Side-chain replacements in a minibinder against Moraxella lumazine synthase

The target was 6,7-dimethyl-8-ribityllumazine synthase from Moraxella: MRIGIAVGRFNGFLVESLVEGALDALLRHGVLGENITVVRVPGAFELPLTTKRMAATGNYDAIVVLGAIIRGATPHFDIVASESAKGLSHVALHHDIPVINGILTTENIEQTIERAGTKAGNKGYEAAMTAIEMVSVLKAL

The starting binder, 65 residues long, was: MEIKIHEYRGYTITIEFDPENEFGAKVLVSVSKDGKLAMKKVFMEDAPEDEALAVGKRLVDILLR

Predicted complex (target, then binder):
């Protein structure tokens, strides 16, 4: 199973916790590290184009998309959140592969910390688990 | 293109600045063991060597858990 991870580095250390959670999930479930490619871009607005380019290579069975869009810390919050989600959906349907939106869209940094590395769950971990499941679902169809 | 090589916990961390074989990539961080690629991270923006090395070390730490 070949997994791409596209990550926007804006709000950097919180987003790195999402990446680590995603990698932990993939490695625990038998995805070989050599079959994982992590691509880092400036921010969430750049993620749809990056994900489209990754999908177009044909090198991935799924793409996990990670980032943090925080009201008050991310300029143009509403536009970035909406355009990122729409772009990712378009890539998935166009290339017929799972594109998992693991981007945190939150009101403040405290909410983001709770989803980035708490015992209750890491959003990156959850997104990677969803990617594994979706690859299996589509393969069975 | 500039290449920096570090050793960490039995892995080789290779940092390539301005690599030629990535579409617009600015930094490539690869971790390998015994000459075999174990994982890589591609930066679409410049980063200083110390940041790239820290990323490589975190990848190795994850592989060893």
């Amino acid at each position: 199973m070949r997994i791409g991870i596209a990550v926007g580095r804006f709000n950097g250390f919180l987003v790195e916790s999402l990446v680590e959670g995603a990698l932990d999930a993939l490695l625990r479930h038998g995805v070989l590290g050599e079959n994982i490619t992590v691509v880092r871009v400036p921010g969430a607005f750049e993620l749809p184009l990056t994900t489209k380019r990754m999908a177009a290579t044909g090198n991935y069975d799924a793409i996990v998309v990670l980032g943090a869009i925080i009201r008050g810390a991310t300029p143009h919050f509403d536009i970035v959140a909406s355009e990122s989600a729409k772009g990712l959906s378009h890539v998935a349907l166009h290339h017929d592969i799972p594109v998992i939106n693991g981007i945190l869209t939150t009101e403040n940094i405290e909410q983001t910390i709770e989803r980035a590395g708490t015992k209750a769950g890491n959003k990156g971990y959850e997104a990677a688990m969803t990617a594994i499941e979706m690859v299996s679902v589509l393969k069975a169809l | 293109m500039e290449i920096k090589i570090h050793e960490y916990r039995g892995y080789t961390i290779t940092i390539e600045f301005d690599p030629e074989n990535e579409f617009g990539a600015k930094v490539l961080v690869s971790v390998s063991k015994d000459g075999k690629l174990a994982m890589k991270k591609v930066f679409m923006e410049d980063a200083p060597e110390d940041e790239a090395l820290a990323v490589g070390k975190r990848l190795v730490d994850i592989l060893l858990r």

Every structure and every statement about binding here came from computation, with nothing measured.

I62H: predicted binding deteriorated versus the starting design. The replacement put a polar ring in place of an aliphatic side chain in the binder's helix. Neither sequence could be placed on the target with confidence, so there were no reliable contacts to explain the drop. The starting design stayed as the template, meaning the best design so far and the basis for the next variant.

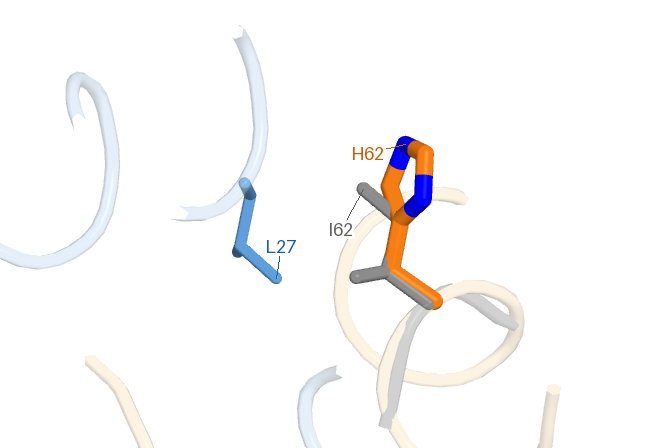
I62H near target L27, with the old binder laid onto the new pose, the old side chain gray, the new one orange and target residues blue. These views use one predicted model apiece and draw its polar contacts as dashes; the text counts only contacts that most of the models share.

Here's what K41I did to this binder: it raised predicted affinity by a large margin. The complex now had a well-defined pose, with I41, on the binder's fourth strand, resting against target V38 and R40. Lysine there would have put a positive charge beside an arginine, so the gain probably came from removing that repulsion and supplying a nonpolar surface. This variant became the template.

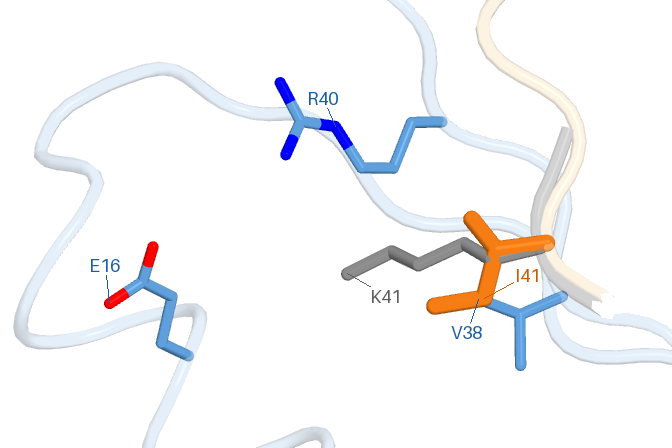
K41I with target E16, V38 and R40.

The thing to know about E45Y is that it left the predicted interaction about as strong as before. In the loop after the fourth strand, binder E45 had touched target R9 and P42 and formed a salt bridge with R9. Tyrosine spread across R9, R40, V41 and P42, but that bridge disappeared, as did the one from binder E51 to target R40. Broader packing may have just offset the lost charge pairing, and the template kept E45.

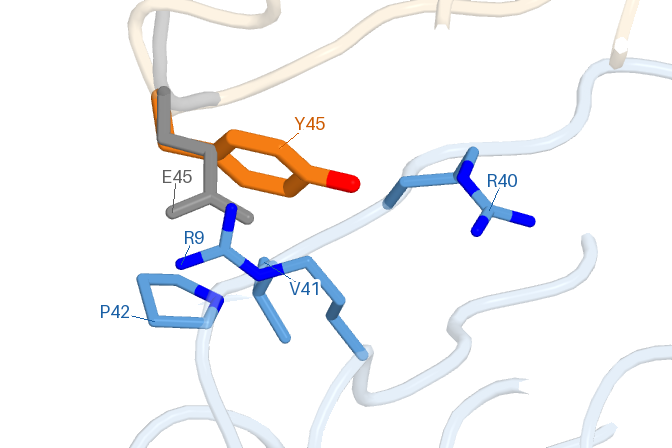
E45Y with target R9, R40, V41 and P42.

I41Y came out as a predicted affinity gain. Tyrosine lay against the same target residues as isoleucine, V38 and R40, so the difference was not a matter of new packing partners. An aromatic ring can cover a valine while offering a flat face to an arginine, which plausibly made it the better fit. Y41 was carried forward.

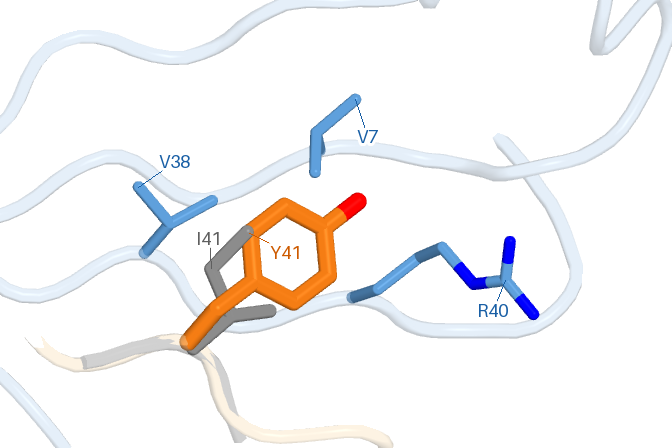
I41Y with target V7, V38 and R40.

Y41R: modelled binding deteriorated sharply versus the template. Where tyrosine had sat against target V38 and R40, arginine left the binder without a dependable pose. Lysine had behaved the same way in the starting design, which suggested that a positive charge was poorly tolerated so close to target R40.

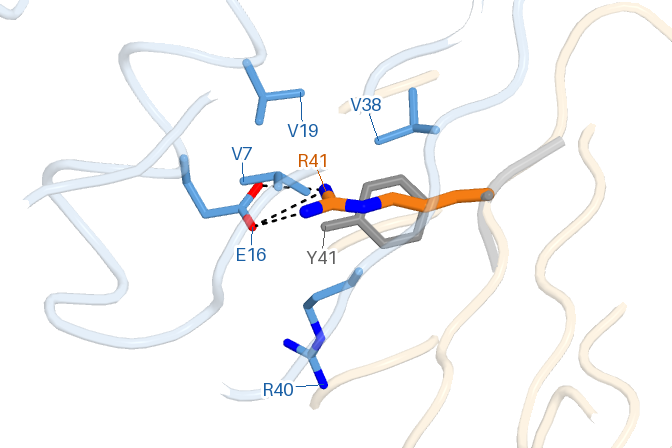
Y41R with target V7, E16, V19, V38 and R40.

As for V42E, it lowered predicted affinity. Binder V42 had touched target V39 while its backbone hydrogen-bonded to the backbone of V38 and R40, pairing the fourth strand with a target strand. Glutamate kept all of that and also reached target T37. The contacts alone did not explain the loss, though partly burying a carboxylate with no countercharge was a likely cost.

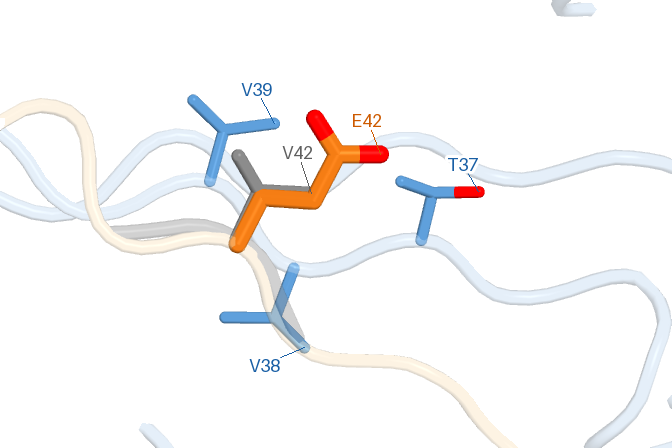
V42E with target T37, V38 and V39.

The main point about L59Y is that it greatly weakened the predicted interaction. L59, in the binder's helix, had only grazed target L23. Tyrosine pressed against target V19 and L23, but binder M39 lost its contact with target L27. The larger ring may have wedged the surfaces apart, gaining local contact at the expense of neighboring packing.

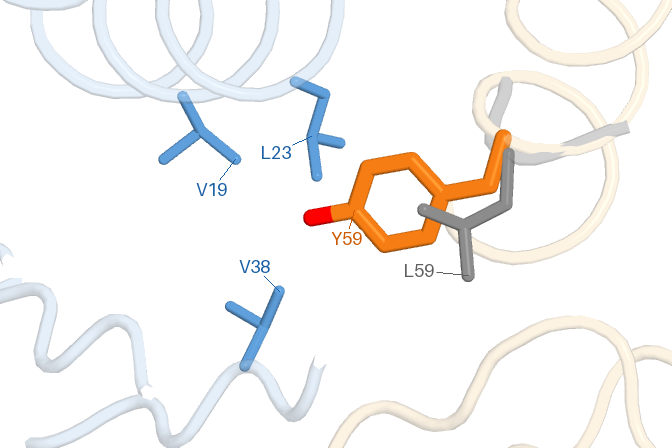
L59Y with target V19, L23 and V38.

V42D registered as a loss of predicted affinity. The backbone hydrogen bonds to target V38 and R40 survived, but the side-chain contact with V39 did not. With both acidic residues now faring worse than valine, binder position 42 appeared to need a nonpolar side chain on top of its strand pairing.

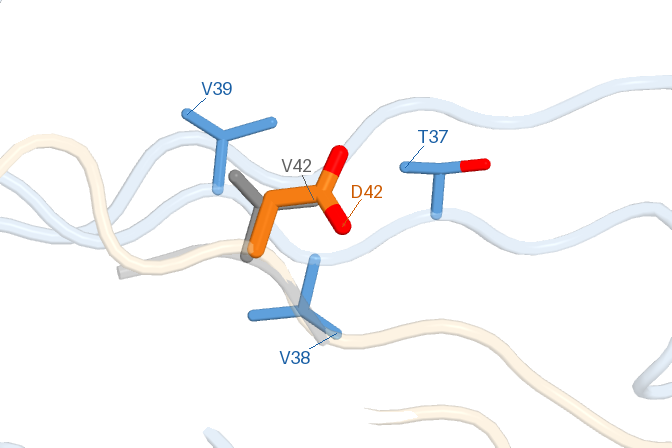
V42D with target T37, V38 and V39.

M44A: computed binding fell below that of the template. Just past the fourth strand, binder M44 had stretched over target V39, R40 and V41 and made a backbone hydrogen bond with R40. Alanine preserved that bond but packed only against V41, so methionine's long nonpolar reach was probably what went missing.

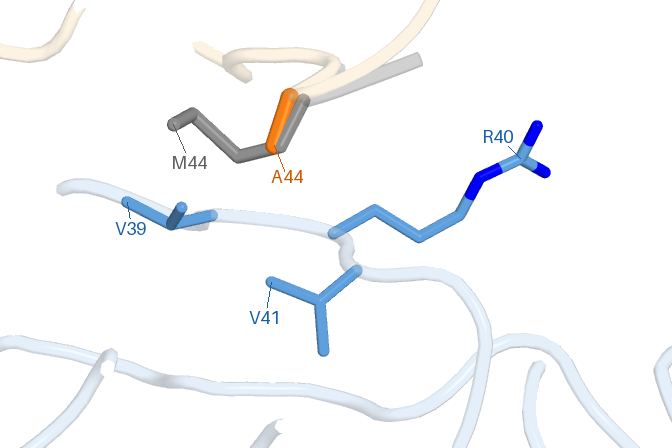
M44A with target V39, R40 and V41.

Here's what Y41E/F43D did: it lowered expected affinity. Binder E41 still touched target V38 and formed a salt bridge with R40, while D43 kept phenylalanine's contact with R40 and bridged to R9. Binder E22 and F23 also picked up target N59 and Y60, respectively. Against that, target R40 lost its packing with binder M44 and its bridge with E51, and binder R58 gave up target E20 and sat near the like charge of R40. The new ion pairs apparently did not repay the lost rings and the rearrangement, though the cost could not be assigned to either replacement alone.

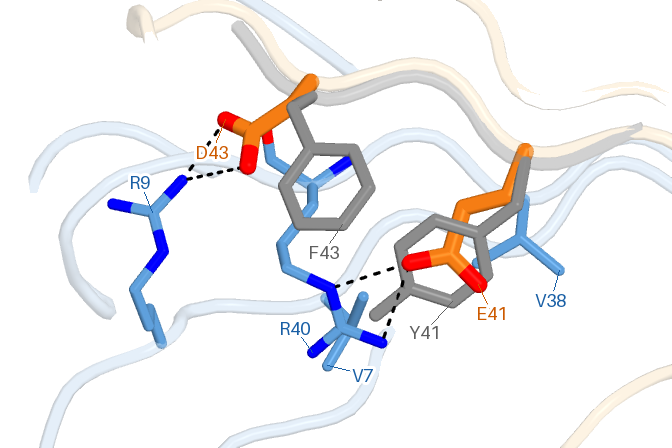
Y41E/F43D with target V7, R9, V38 and R40.

The thing to know about M44P is that it severely weakened the modelled interaction. No trustworthy pose remained. Proline lacks the amide hydrogen needed to donate a backbone hydrogen bond, and it constrains the chain. It therefore probably disrupted the bond to target R40 as well as methionine's packing, which would explain why alanine had been less damaging.

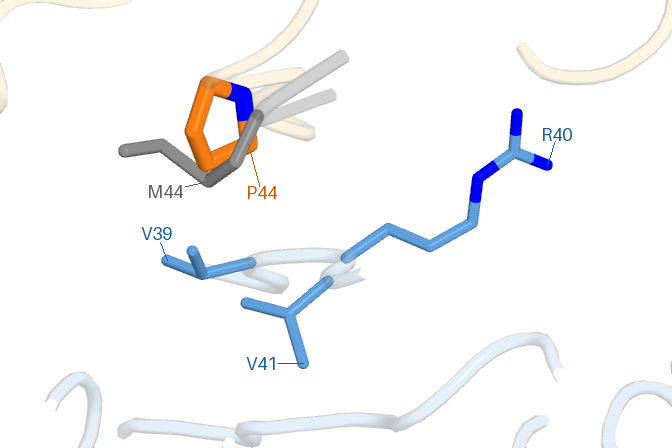
M44P with target V39, R40 and V41.

V42W/F43E came out as a predicted affinity loss. Binder W42 retained valine's strand pairing and its contact with target V39. E43 still lay against target R40 and formed salt bridges with it and R9, and binder Y41 gained a hydrogen bond to R40. Meanwhile binder E51 switched from R40 to R9, and binder M39 and K40 came away from target L27 and T37. Either the bulk at 42 or the lost ring at 43 could have been responsible.

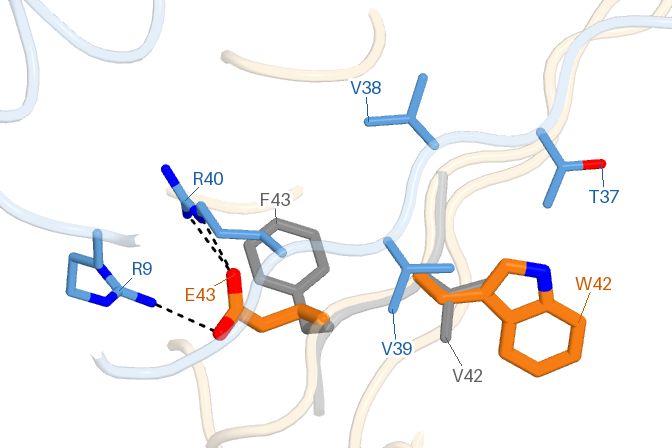
V42W/F43E with target R9, T37, V38, V39 and R40.

M39T: predicted binding deteriorated steeply versus the template. From the fourth strand, binder M39 had reached L23 and L27 on a target helix, along with G33. Threonine stayed against G33 and hydrogen-bonded to the target backbone at G33 and I36, but touched neither leucine, and binder E45 slipped off target P42. The polar bonds seemed a poor trade for covering that hydrophobic patch.

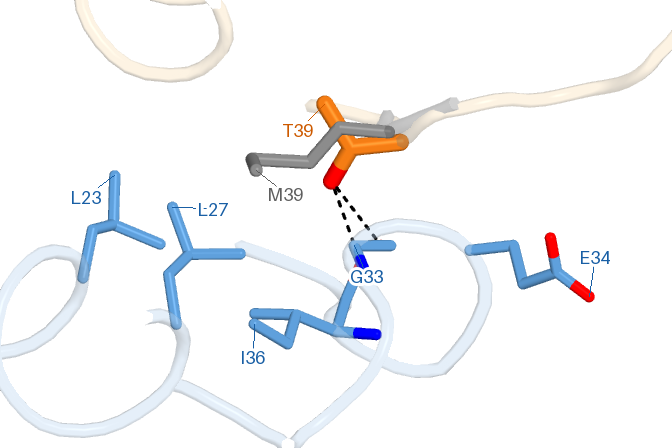
M39T with target L23, L27, G33, E34 and I36.

What F23L/V42L did was raise predicted affinity substantially. In a binder loop, F23 had only brushed target T57, whereas leucine settled against R53 and M54 on the same target helix. Neighboring binder E22 gained contact with target T57 and a hydrogen bond to N59. Binder L42 kept the strand pairing and the V39 contact and extended to target T37. Both sites plausibly packed better, although this variant could not separate their contributions. Both replacements went into the template.

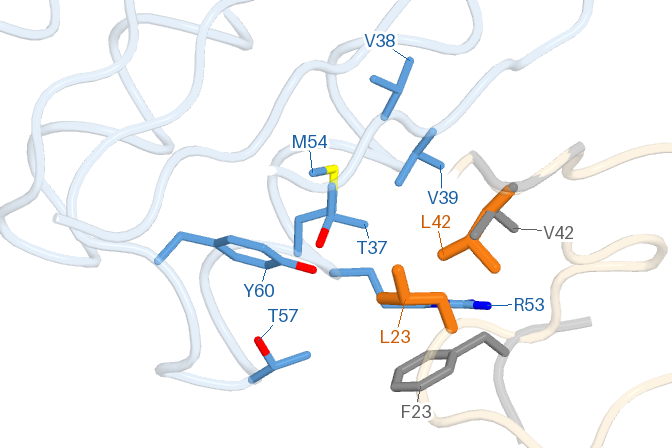
F23L/V42L with target T37, V38, V39, R53, M54, T57 and Y60.

The short version on I5K is that it left the predicted interaction essentially alone. Position 5 lay on the binder's first strand, where neither isoleucine nor lysine made any lasting contact with the target. That fitted a site outside the interface, and the template kept I5.

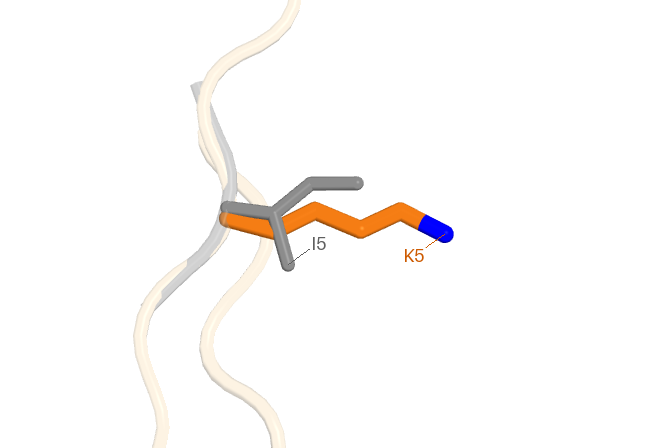
I5K, with no target residue close enough to be drawn.

L23F, restoring the binder's original loop residue, showed a predicted affinity loss. With L42 still present, phenylalanine touched target T57 and Y60 as well as leucine's partners R53 and M54, while binder E22 lost T57. Touching more residues did not help, perhaps because the rigid ring fitted less comfortably or displaced E22. This isolated a benefit from leucine at binder position 23, so it stayed.

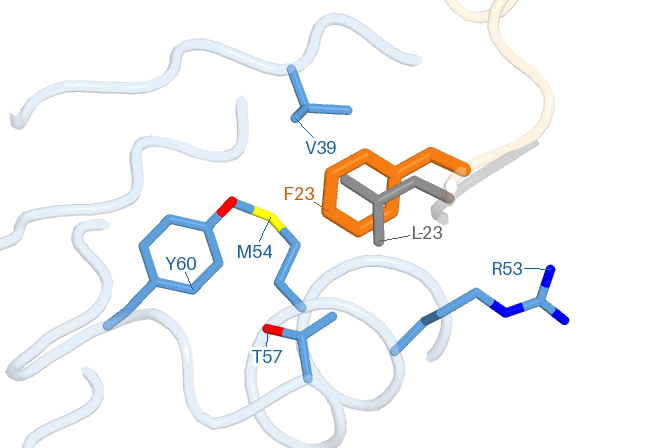
Binder L23F with target V39, R53, M54, T57 and Y60.

I62V: modelled binding held about steady versus the template. From the binder's helix, valine met target E20 and L23 just as isoleucine had, so the extra carbon seemed dispensable. Binder E22 lost target T57 here too, at no evident cost, which made that contact alone an unlikely explanation for the previous result. The template kept I62.

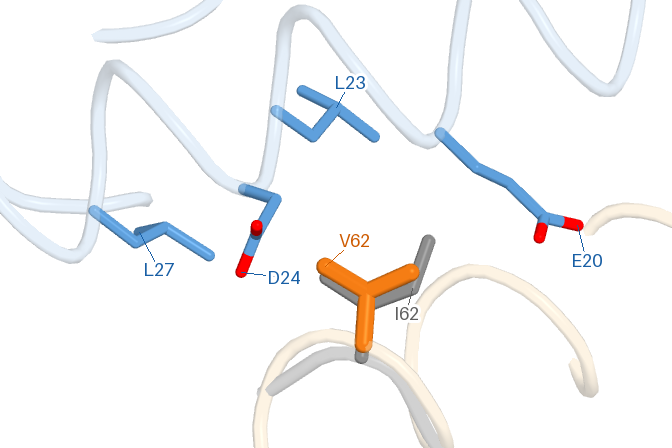
I62V with target E20, L23, D24 and L27.

As for L37F, it kept predicted affinity roughly unchanged. Binder L37, early in the fourth strand, had scarcely reached target E34, and phenylalanine made fuller contact with it, while binder E22 again left target T57. A nonpolar ring probably had little to gain against a charged loop residue, and the replacement was not kept.

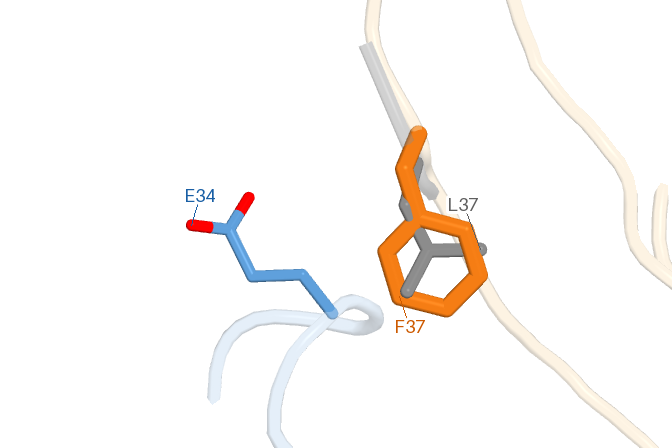
L37F with target E34.

The thing to know about L42F/R65K is that it made little difference to the predicted interaction. Binder F42 retained leucine's contacts with target T37 and V39 and the backbone bonds to V38 and R40. At the binder's C-terminus, R65 had formed a salt bridge with target E20, whereas lysine found no stable partner. Binder M39 and K40 also lost target L27 and T37. The replacements may each have been neutral or may have cancelled out, and neither was kept.

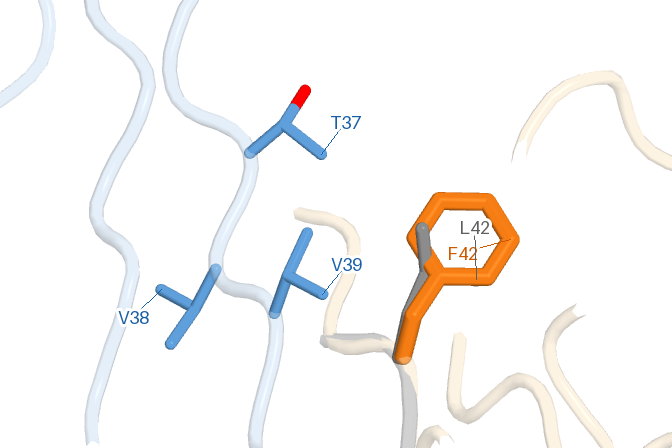
L42F with target T37, V38 and V39.

The best design overall was the F23L/V42L variant, which differed from the start by F23L/K41Y/V42L and had a confident pose with far better predicted binding: MEIKIHEYRGYTITIEFDPENELGAKVLVSVSKDGKLAMKYLFMEDAPEDEALAVGKRLVDILLR

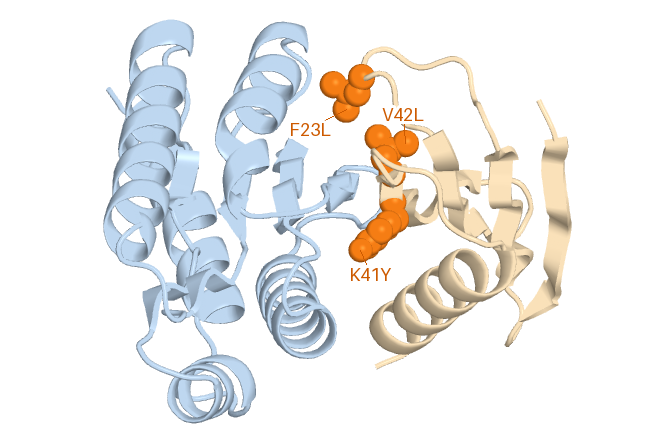
The whole final complex, with the target pale blue, the binder pale orange and the side chains that differ from the start shown as orange spheres.

What the predictions favored against this target was a binder strand paired backbone to backbone with target V38 and R40, with mostly nonpolar side chains around it. Binder position 41 did best with tyrosine, which covered those residues and in the final model also hydrogen-bonded to target E16. Position 42 suited a hydrophobic residue such as leucine over target T37 and V39, and F43 lay against R40. Methionine's reach was favored at binder 39, toward target L23 and L27, and at binder 44, across target V39 to V41. In the binder loop, position 23 preferred leucine to phenylalanine against target R53 and M54.

Around that core, binder I62 and L63 packed on the target helix bearing L23 and L27, and salt bridges joined binder K36, E45, E51, R58 and R65 to target E34, R9, R40, E16 and E20, respectively. This rim tolerated some changes. The predictions argued against a positive charge at binder 41, an acid at 42, a short side chain at 39 or 44, proline at 44, and a ring as bulky as tyrosine at 59. Variants that gave up nonpolar packing in the core for extra salt bridges or hydrogen bonds were consistently predicted to bind worse.